The nanobody covered a face of the internalin-related protein from Odoribacter splanchnicus built mostly of β-strands. Glutamates in the strands and adjoining loops gave this surface an acidic character, tempered by histidine, tyrosine and valine side chains and an arginine.

Target sequence: MFYYDCTVTLIDATKCPTTLVGFSDEEANKDGSKLNFNANGCIGLKSISLDVPINSINLSGCTSIAELQFYSACSLTTLDVSTCTALTVLECSGNKLTTLDISKCIVLEELHCSNNQFSETAMNNIYNALPNWTGKEAGYISISAPYGNYSIAENKNWRVVK

Starting nanobody (VHH): EVQLVESGGGLVKPGGSLRLSCAASGFDFLGSALAWFRQAPGKEREFVSAIKLKKLTRYADSVKGRFTISRDNAKNSLYLQMNSLRAEDTAVYYCAATEDDDDDDYYDYWGQGTLVTVSS

Predicted complex (target, then binder):
């Protein structure tokens, strides 16, 4: 569990103990204020789940993050996962992303990126960056129109869910 | 025809464990969000846990750390491993599914439920 029932505009997790493994916040502030989330250097943090309006997220040094969930209330226009080299699951559906660079997420197994603002070209860039799971357990990707050339993902042993 | 059939309920002492199963058919299982809900006597139905695709999971606060949701996409089956059971976990447990994976609050398909009783 893992949400807070309060007005929260800043979460500073930079001093978290090594046993902190998850954080979630799914209740928006009543005054409409947005969350600033700073987890810089939280080497033990493995999961984050947010469904609240976001102003900023800092995941620098969070090398153990395996799961990220940014639901539609986050209203993200950008998302930087370049430090998340252990990331296996990314949920970012229902946001306002026009690009998503997963090239550093080399162990990614599951990507929910439907209902964003990706072009066909942006979708093709996502598929080109997916890890190649040929000969291993399939990856799973959830997408929406415009689909782009999702055979790129299928050729890497990804099951495409529309 | 859509079917969701729960099993594995029963009587267990506090601190014990149970594993619930839900066999699914008649809809796009892979593309669906799946969930467990529960309803205690005299109370409204409440969310327990949900899972999307393979392993994207959510848990109600009251069960986090004690319950584990999982799914087997090859067998079209959903599971709930319940450990450290308490009397307040006594309820009818329902399997639910929706083909709209953008909205976790609404589920189209429901099973008939399986009773879990936690009692000394």

All structures and effects on binding were computed, not measured, and may be mistaken. Residues are numbered sequentially along each chain, not by an antibody scheme.

Initially, CDR2 supplied most of the interface. Its L53 lay against target E110, H112, Y140 and V161, and its L56 against target Q69, V89, E91 and H112. Between them, K54 and K55 paired with target E137 and E109, respectively. CDR1 and CDR3 made smaller contacts. Each variant was made from the best design so far, the current lead, and compared with it; all mutations were in the binder.

K52D was inferior to the starting design by the score. The lysine had rested on target H112, whereas the variant could not be placed reliably on the target. A carboxylate near target E91 and E110 may have been repelled.

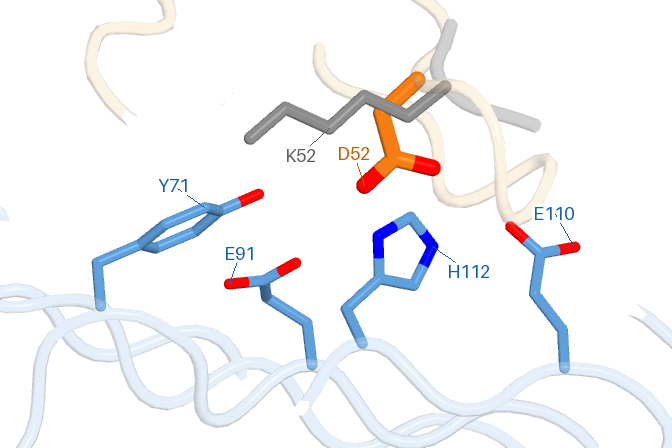
K52D laid onto the earlier pose, with the old side chain gray, the new one orange, and target Y71, E91, E110 and H112 blue. Here and below, any dashes link polar atoms that lie close in one sampled model; the text counts only contacts that most of the models share.

L53Q+T57L+R58A also proved inferior, and its position on the target was uncertain. It made the well-packed L53 polar, removed the arginine that lay against target Y71, and replaced T57, which had a backbone hydrogen bond to target Q69. Lost packing was a plausible cause, although the mutations' effects could not be separated.

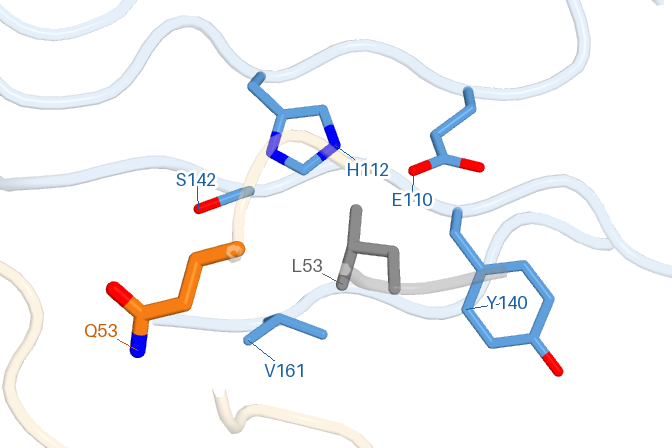
L53Q overlaid on the earlier pose, with target E110, H112, Y140 and V161.

The score judged K52T+L53K inferior. Both original residues had touched target H112, and no dependable complex emerged without them. Lysine might seem suited to an acidic surface, but at position 53 it would bring a charge to the largely nonpolar patch of target Y140 and V161.

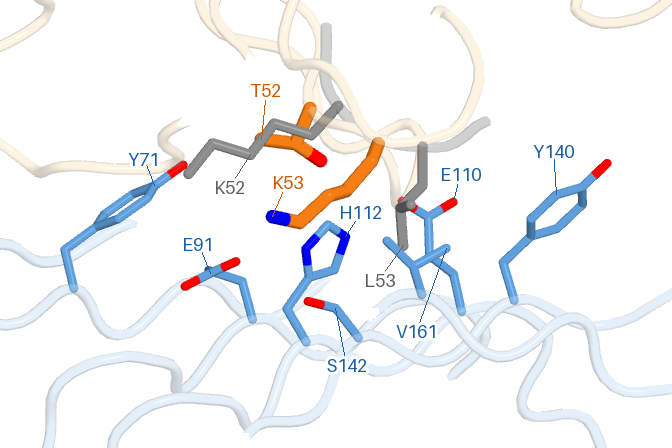
K52T+L53K in the earlier pose, beside target E91, E110, H112, Y140 and V161.

With L53R+L56N, the result was again inferior, leaving the starting design as the current lead. The leucines that met at target H112 gave way to charged and polar groups, and the binding mode became unclear. The change probably sacrificed nonpolar cover over the strands.

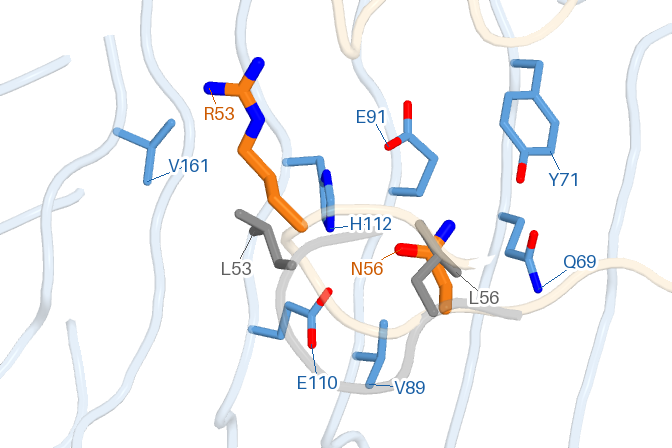
L53R+L56N set on the earlier pose, among target Q69, V89, E110, H112 and V161.

D101L+D102S was superior by the score and became the current lead. In CDR3, position 101 exchanged a hydrogen bond to target S142 for packing against target V161. Position 102 lost its hydrogen bond to target N115 and only grazed it, while binder K54 gained a salt bridge to target E109. Added nonpolar contact and less negative charge near an acidic face could both have helped, but neither mutation was tested alone.

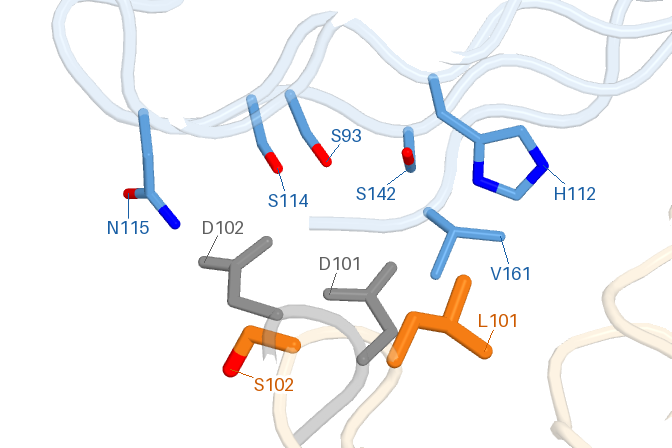
D101L+D102S with target S114, N115, S142 and V161.

L53I+L56G came out far inferior to the current lead, with no trustworthy placement. Glycine removed the side chain that had covered target Q69, V89, E91 and H112, and may have loosened the loop. Isoleucine kept position 53 nonpolar but moved its branch nearer the backbone, possibly altering the fit.

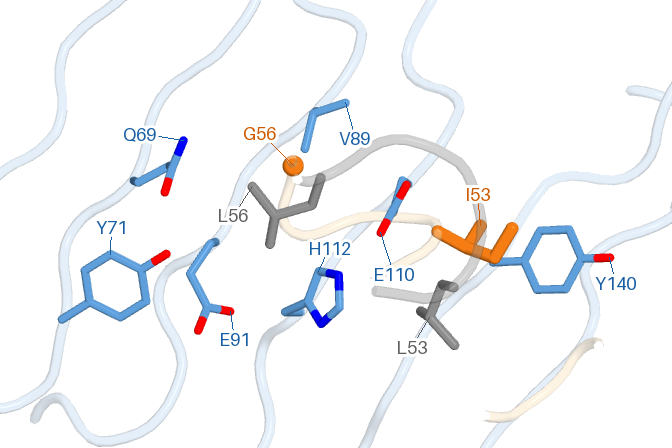
L53I+L56G laid onto the earlier pose, with target Q69, V89, E91, H112 and Y140.

K55W+L56Y was likewise far inferior by the score. K55 had hydrogen-bonded to target T88, leaned on V89 and paired with E109, while its backbone bonded to E110. Tryptophan could not preserve the salt bridge, and the adjacent rings may have been too bulky, though the model was too uncertain to show this.

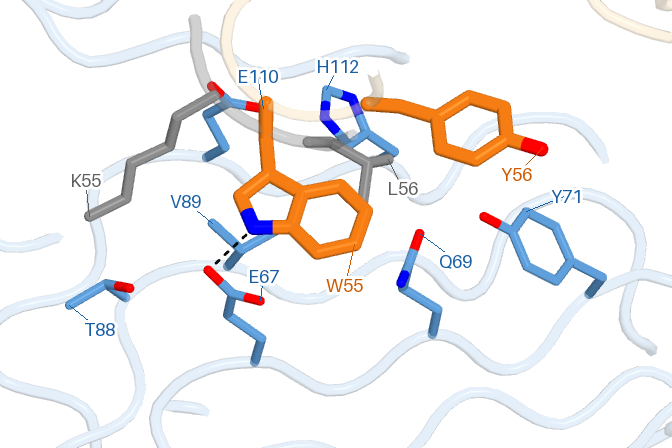
K55W+L56Y near target Q69, T88, V89, E110 and H112.

L56Q+L101F gave an inferior variant. Q56 retained much of the leucine's packing and formed hydrogen bonds to target Q69, Y71, E91 and H112. However, F101 scarcely reached target V161, and binder K55 lost its bond to target T88. Extra hydrogen bonds need not be a net gain, since polar groups must shed water to form them; that cost or the poorer packing at 101 could explain the result.

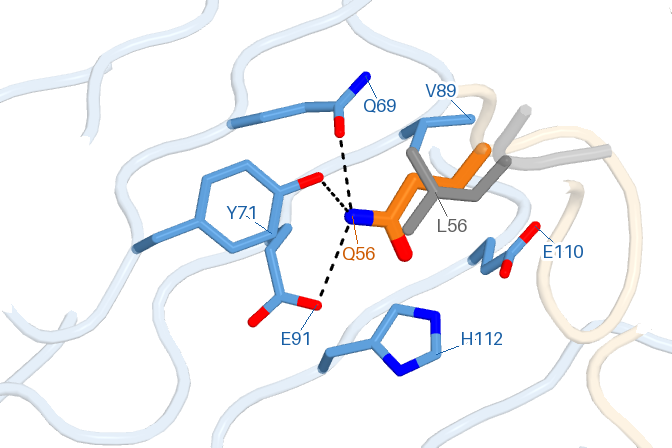
L56Q among target Q69, Y71, V89, E91 and H112.

By the score, L30F+G31M+L53T was inferior too. In CDR1, F30 kept the leucine's contacts with target Y140 and R159, and M31 settled against target V160 and V161, where glycine had offered little. T53 hydrogen-bonded to target E110 and still met Y140, but no longer H112 or V161. Binder K54 came against target E109 but lost its bridge to E137, and binder L56 left target H112. The losses in CDR2 apparently outweighed the added CDR1 contact.

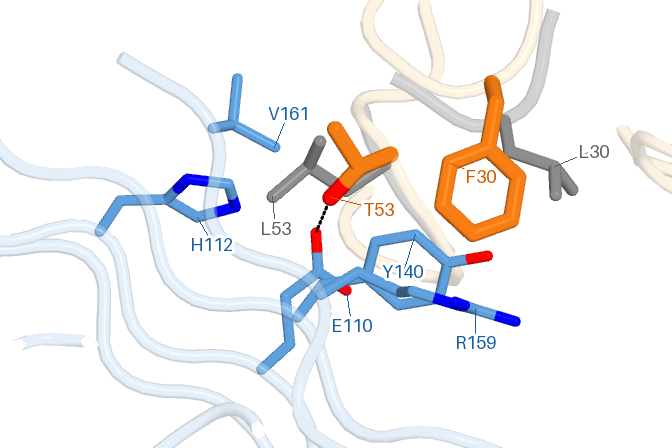
L30F+L53T with target E110, H112, Y140, R159 and V161.

The single mutation D28Y was superior and was carried forward. The aspartate had formed a salt bridge with target R159, whereas the tyrosine merely brushed target V161. Binder K54 also lost its bridge to target E109, and binder K55 its bond to target T88. These contacts did not explain the improvement.

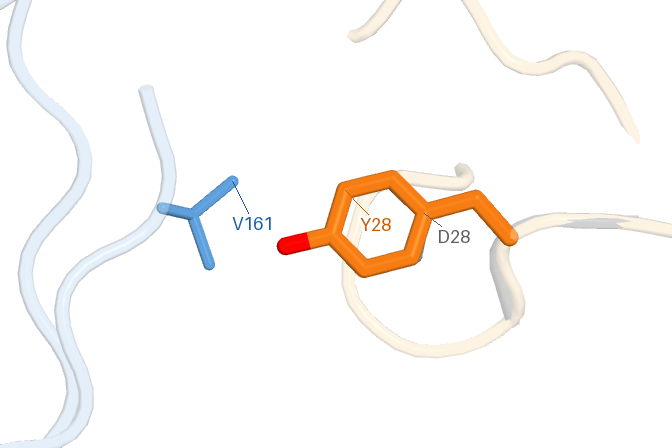
D28Y beside target V161, with the old binder laid onto the new pose.

Y28V+K55N+L56I scored as far inferior, and no convincing arrangement was found. Y28 had made little contact, so the likelier causes lay in CDR2. Asparagine lacked the charge and reach with which K55 had engaged target E109, and isoleucine may have fitted less well than leucine over target V89 and E91.

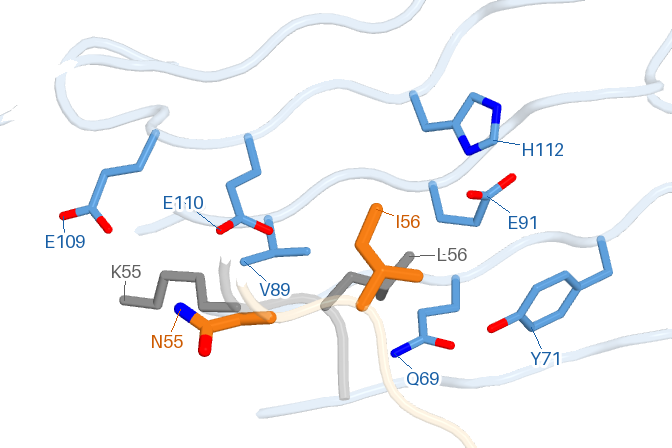
K55N+L56I with target Q69, V89, E91, E109 and E110.

L30G was about level with the current lead and was not adopted. The leucine had lain across target Y140, R159 and V161; glycine only skimmed Y140. Binder K54 shifted its salt bridge from target E137 to E109 and gained a hydrogen bond to the backbone of target A138, while binder L53 stopped packing against target E110. Either L30 contributed little or the rearrangement compensated for its loss.

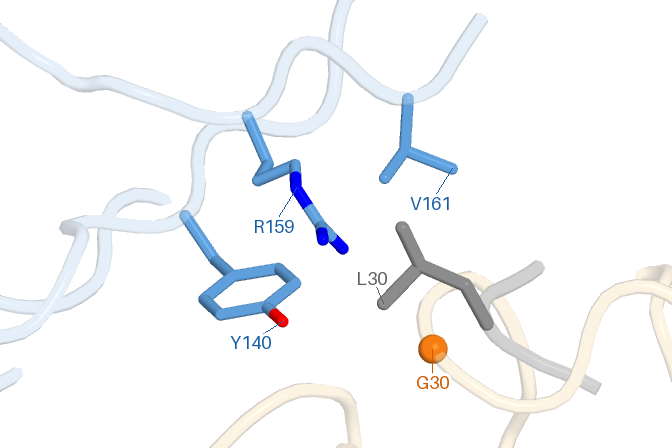
L30G facing target Y140, R159 and V161.

Y28D+L30G+S102D proved superior by the score and took over as the current lead. The restored aspartates replaced glancing contacts with a salt bridge from D28 to target R159 and a hydrogen bond from D102 to target N115. Position 30 again gave up its packing, as did L53 against target E110, but binder K54 now engaged target E109 and the A138 backbone while keeping E137. Since L30G alone had been neutral, the aspartates seemed to help as a pair in this setting. The earlier gains on removing them suggested that their value depended on context.

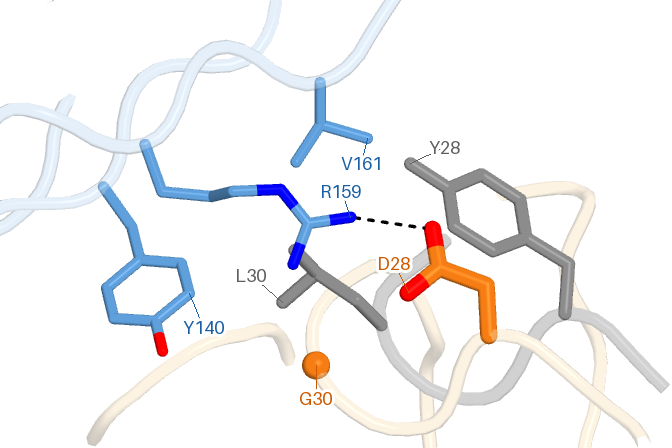
Y28D+L30G with target Y140, R159 and V161.

K52M+D104P was superior in turn, and both mutations were kept. Methionine rested on target H112 as lysine had, suggesting that this contact needed a long side chain more than a charge. Neither residue at 104 touched the target steadily, though proline may have stiffened CDR3 or helped by removing an acid. Binder L53 gained a backbone hydrogen bond to target E110, and binder L56 lost contact with target H112. The gain could not be assigned to either mutation.

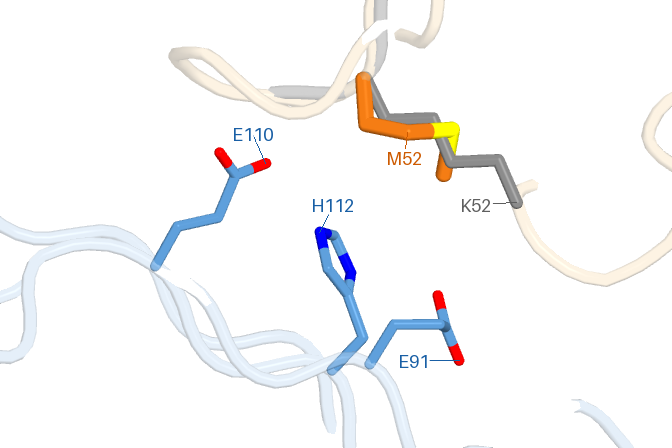
K52M beside target E91, E110 and H112.

G31E+K54Y was far inferior by the score and had no well-defined position on the target. Tyrosine could not reproduce the salt bridges from K54 to target E109 and E137, and probably forfeited the bond to the A138 backbone. Glutamate also added bulk and charge where G31 had lightly touched target R159 and V161, so either mutation could have contributed.

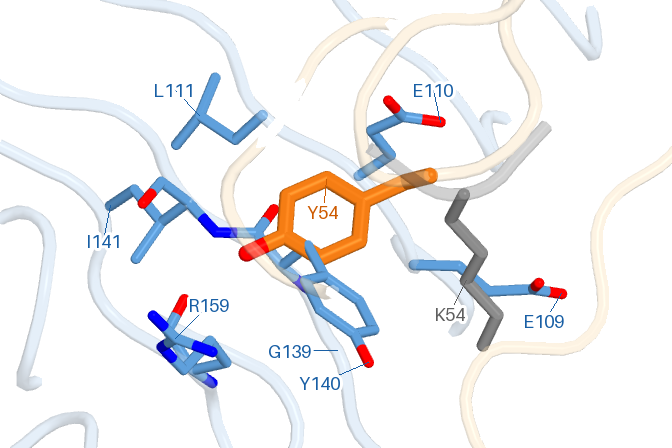
K54Y overlaid on the earlier pose, with target E109, E110, Y140 and R159.

The best design overall carried L30G+K52M+D101L+D104P. It was far superior to the start by the score, and its interface was predicted with confidence.

Final sequence: EVQLVESGGGLVKPGGSLRLSCAASGFDFGGSALAWFRQAPGKEREFVSAIMLKKLTRYADSVKGRFTISRDNAKNSLYLQMNSLRAEDTAVYYCAATEDLDDPDYYDYWGQGTLVTVSS

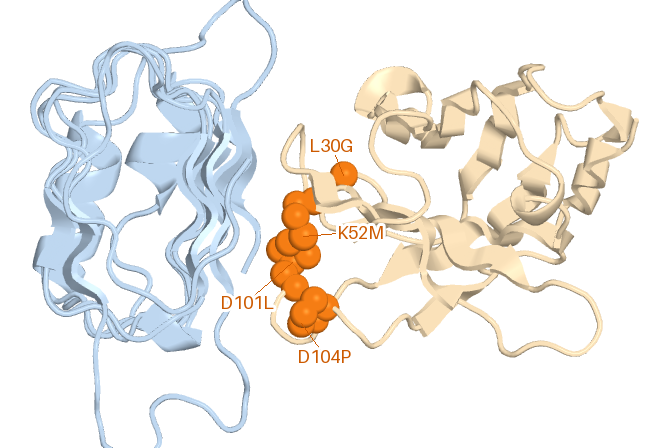
The whole final complex, with the target pale blue, the binder pale orange, and side chains that differ from the start as orange spheres.

The predictions favored a binder anchored by CDR2, with backbone hydrogen bonds from positions 53 to 56 to target E110. Leucine suited position 53, over target H112, Y140 and V161, and position 56, over target Q69, V89 and E91. Between them, lysines suited the acidic loops, with binder K54 reaching target E109 and E137 and binder K55 reaching E109. Around this core, the favored design placed a long, flexible side chain at 52 against target H112, aspartates at 28 and 102 toward target R159 and N115, and framework N73 in a hydrogen bond with target Y140. Position 30 needed no large side chain, while L101 and P104 were supported only in combination with other mutations.

The predictions disfavored an acid at 52 and every variant that replaced a residue from 53 to 56, whether with a polar, aromatic, smaller or differently branched one, although those replacements always came with other mutations. They favored preserving this pattern of leucine packing and lysine salt bridges over trading it for additional hydrogen bonds or bulk.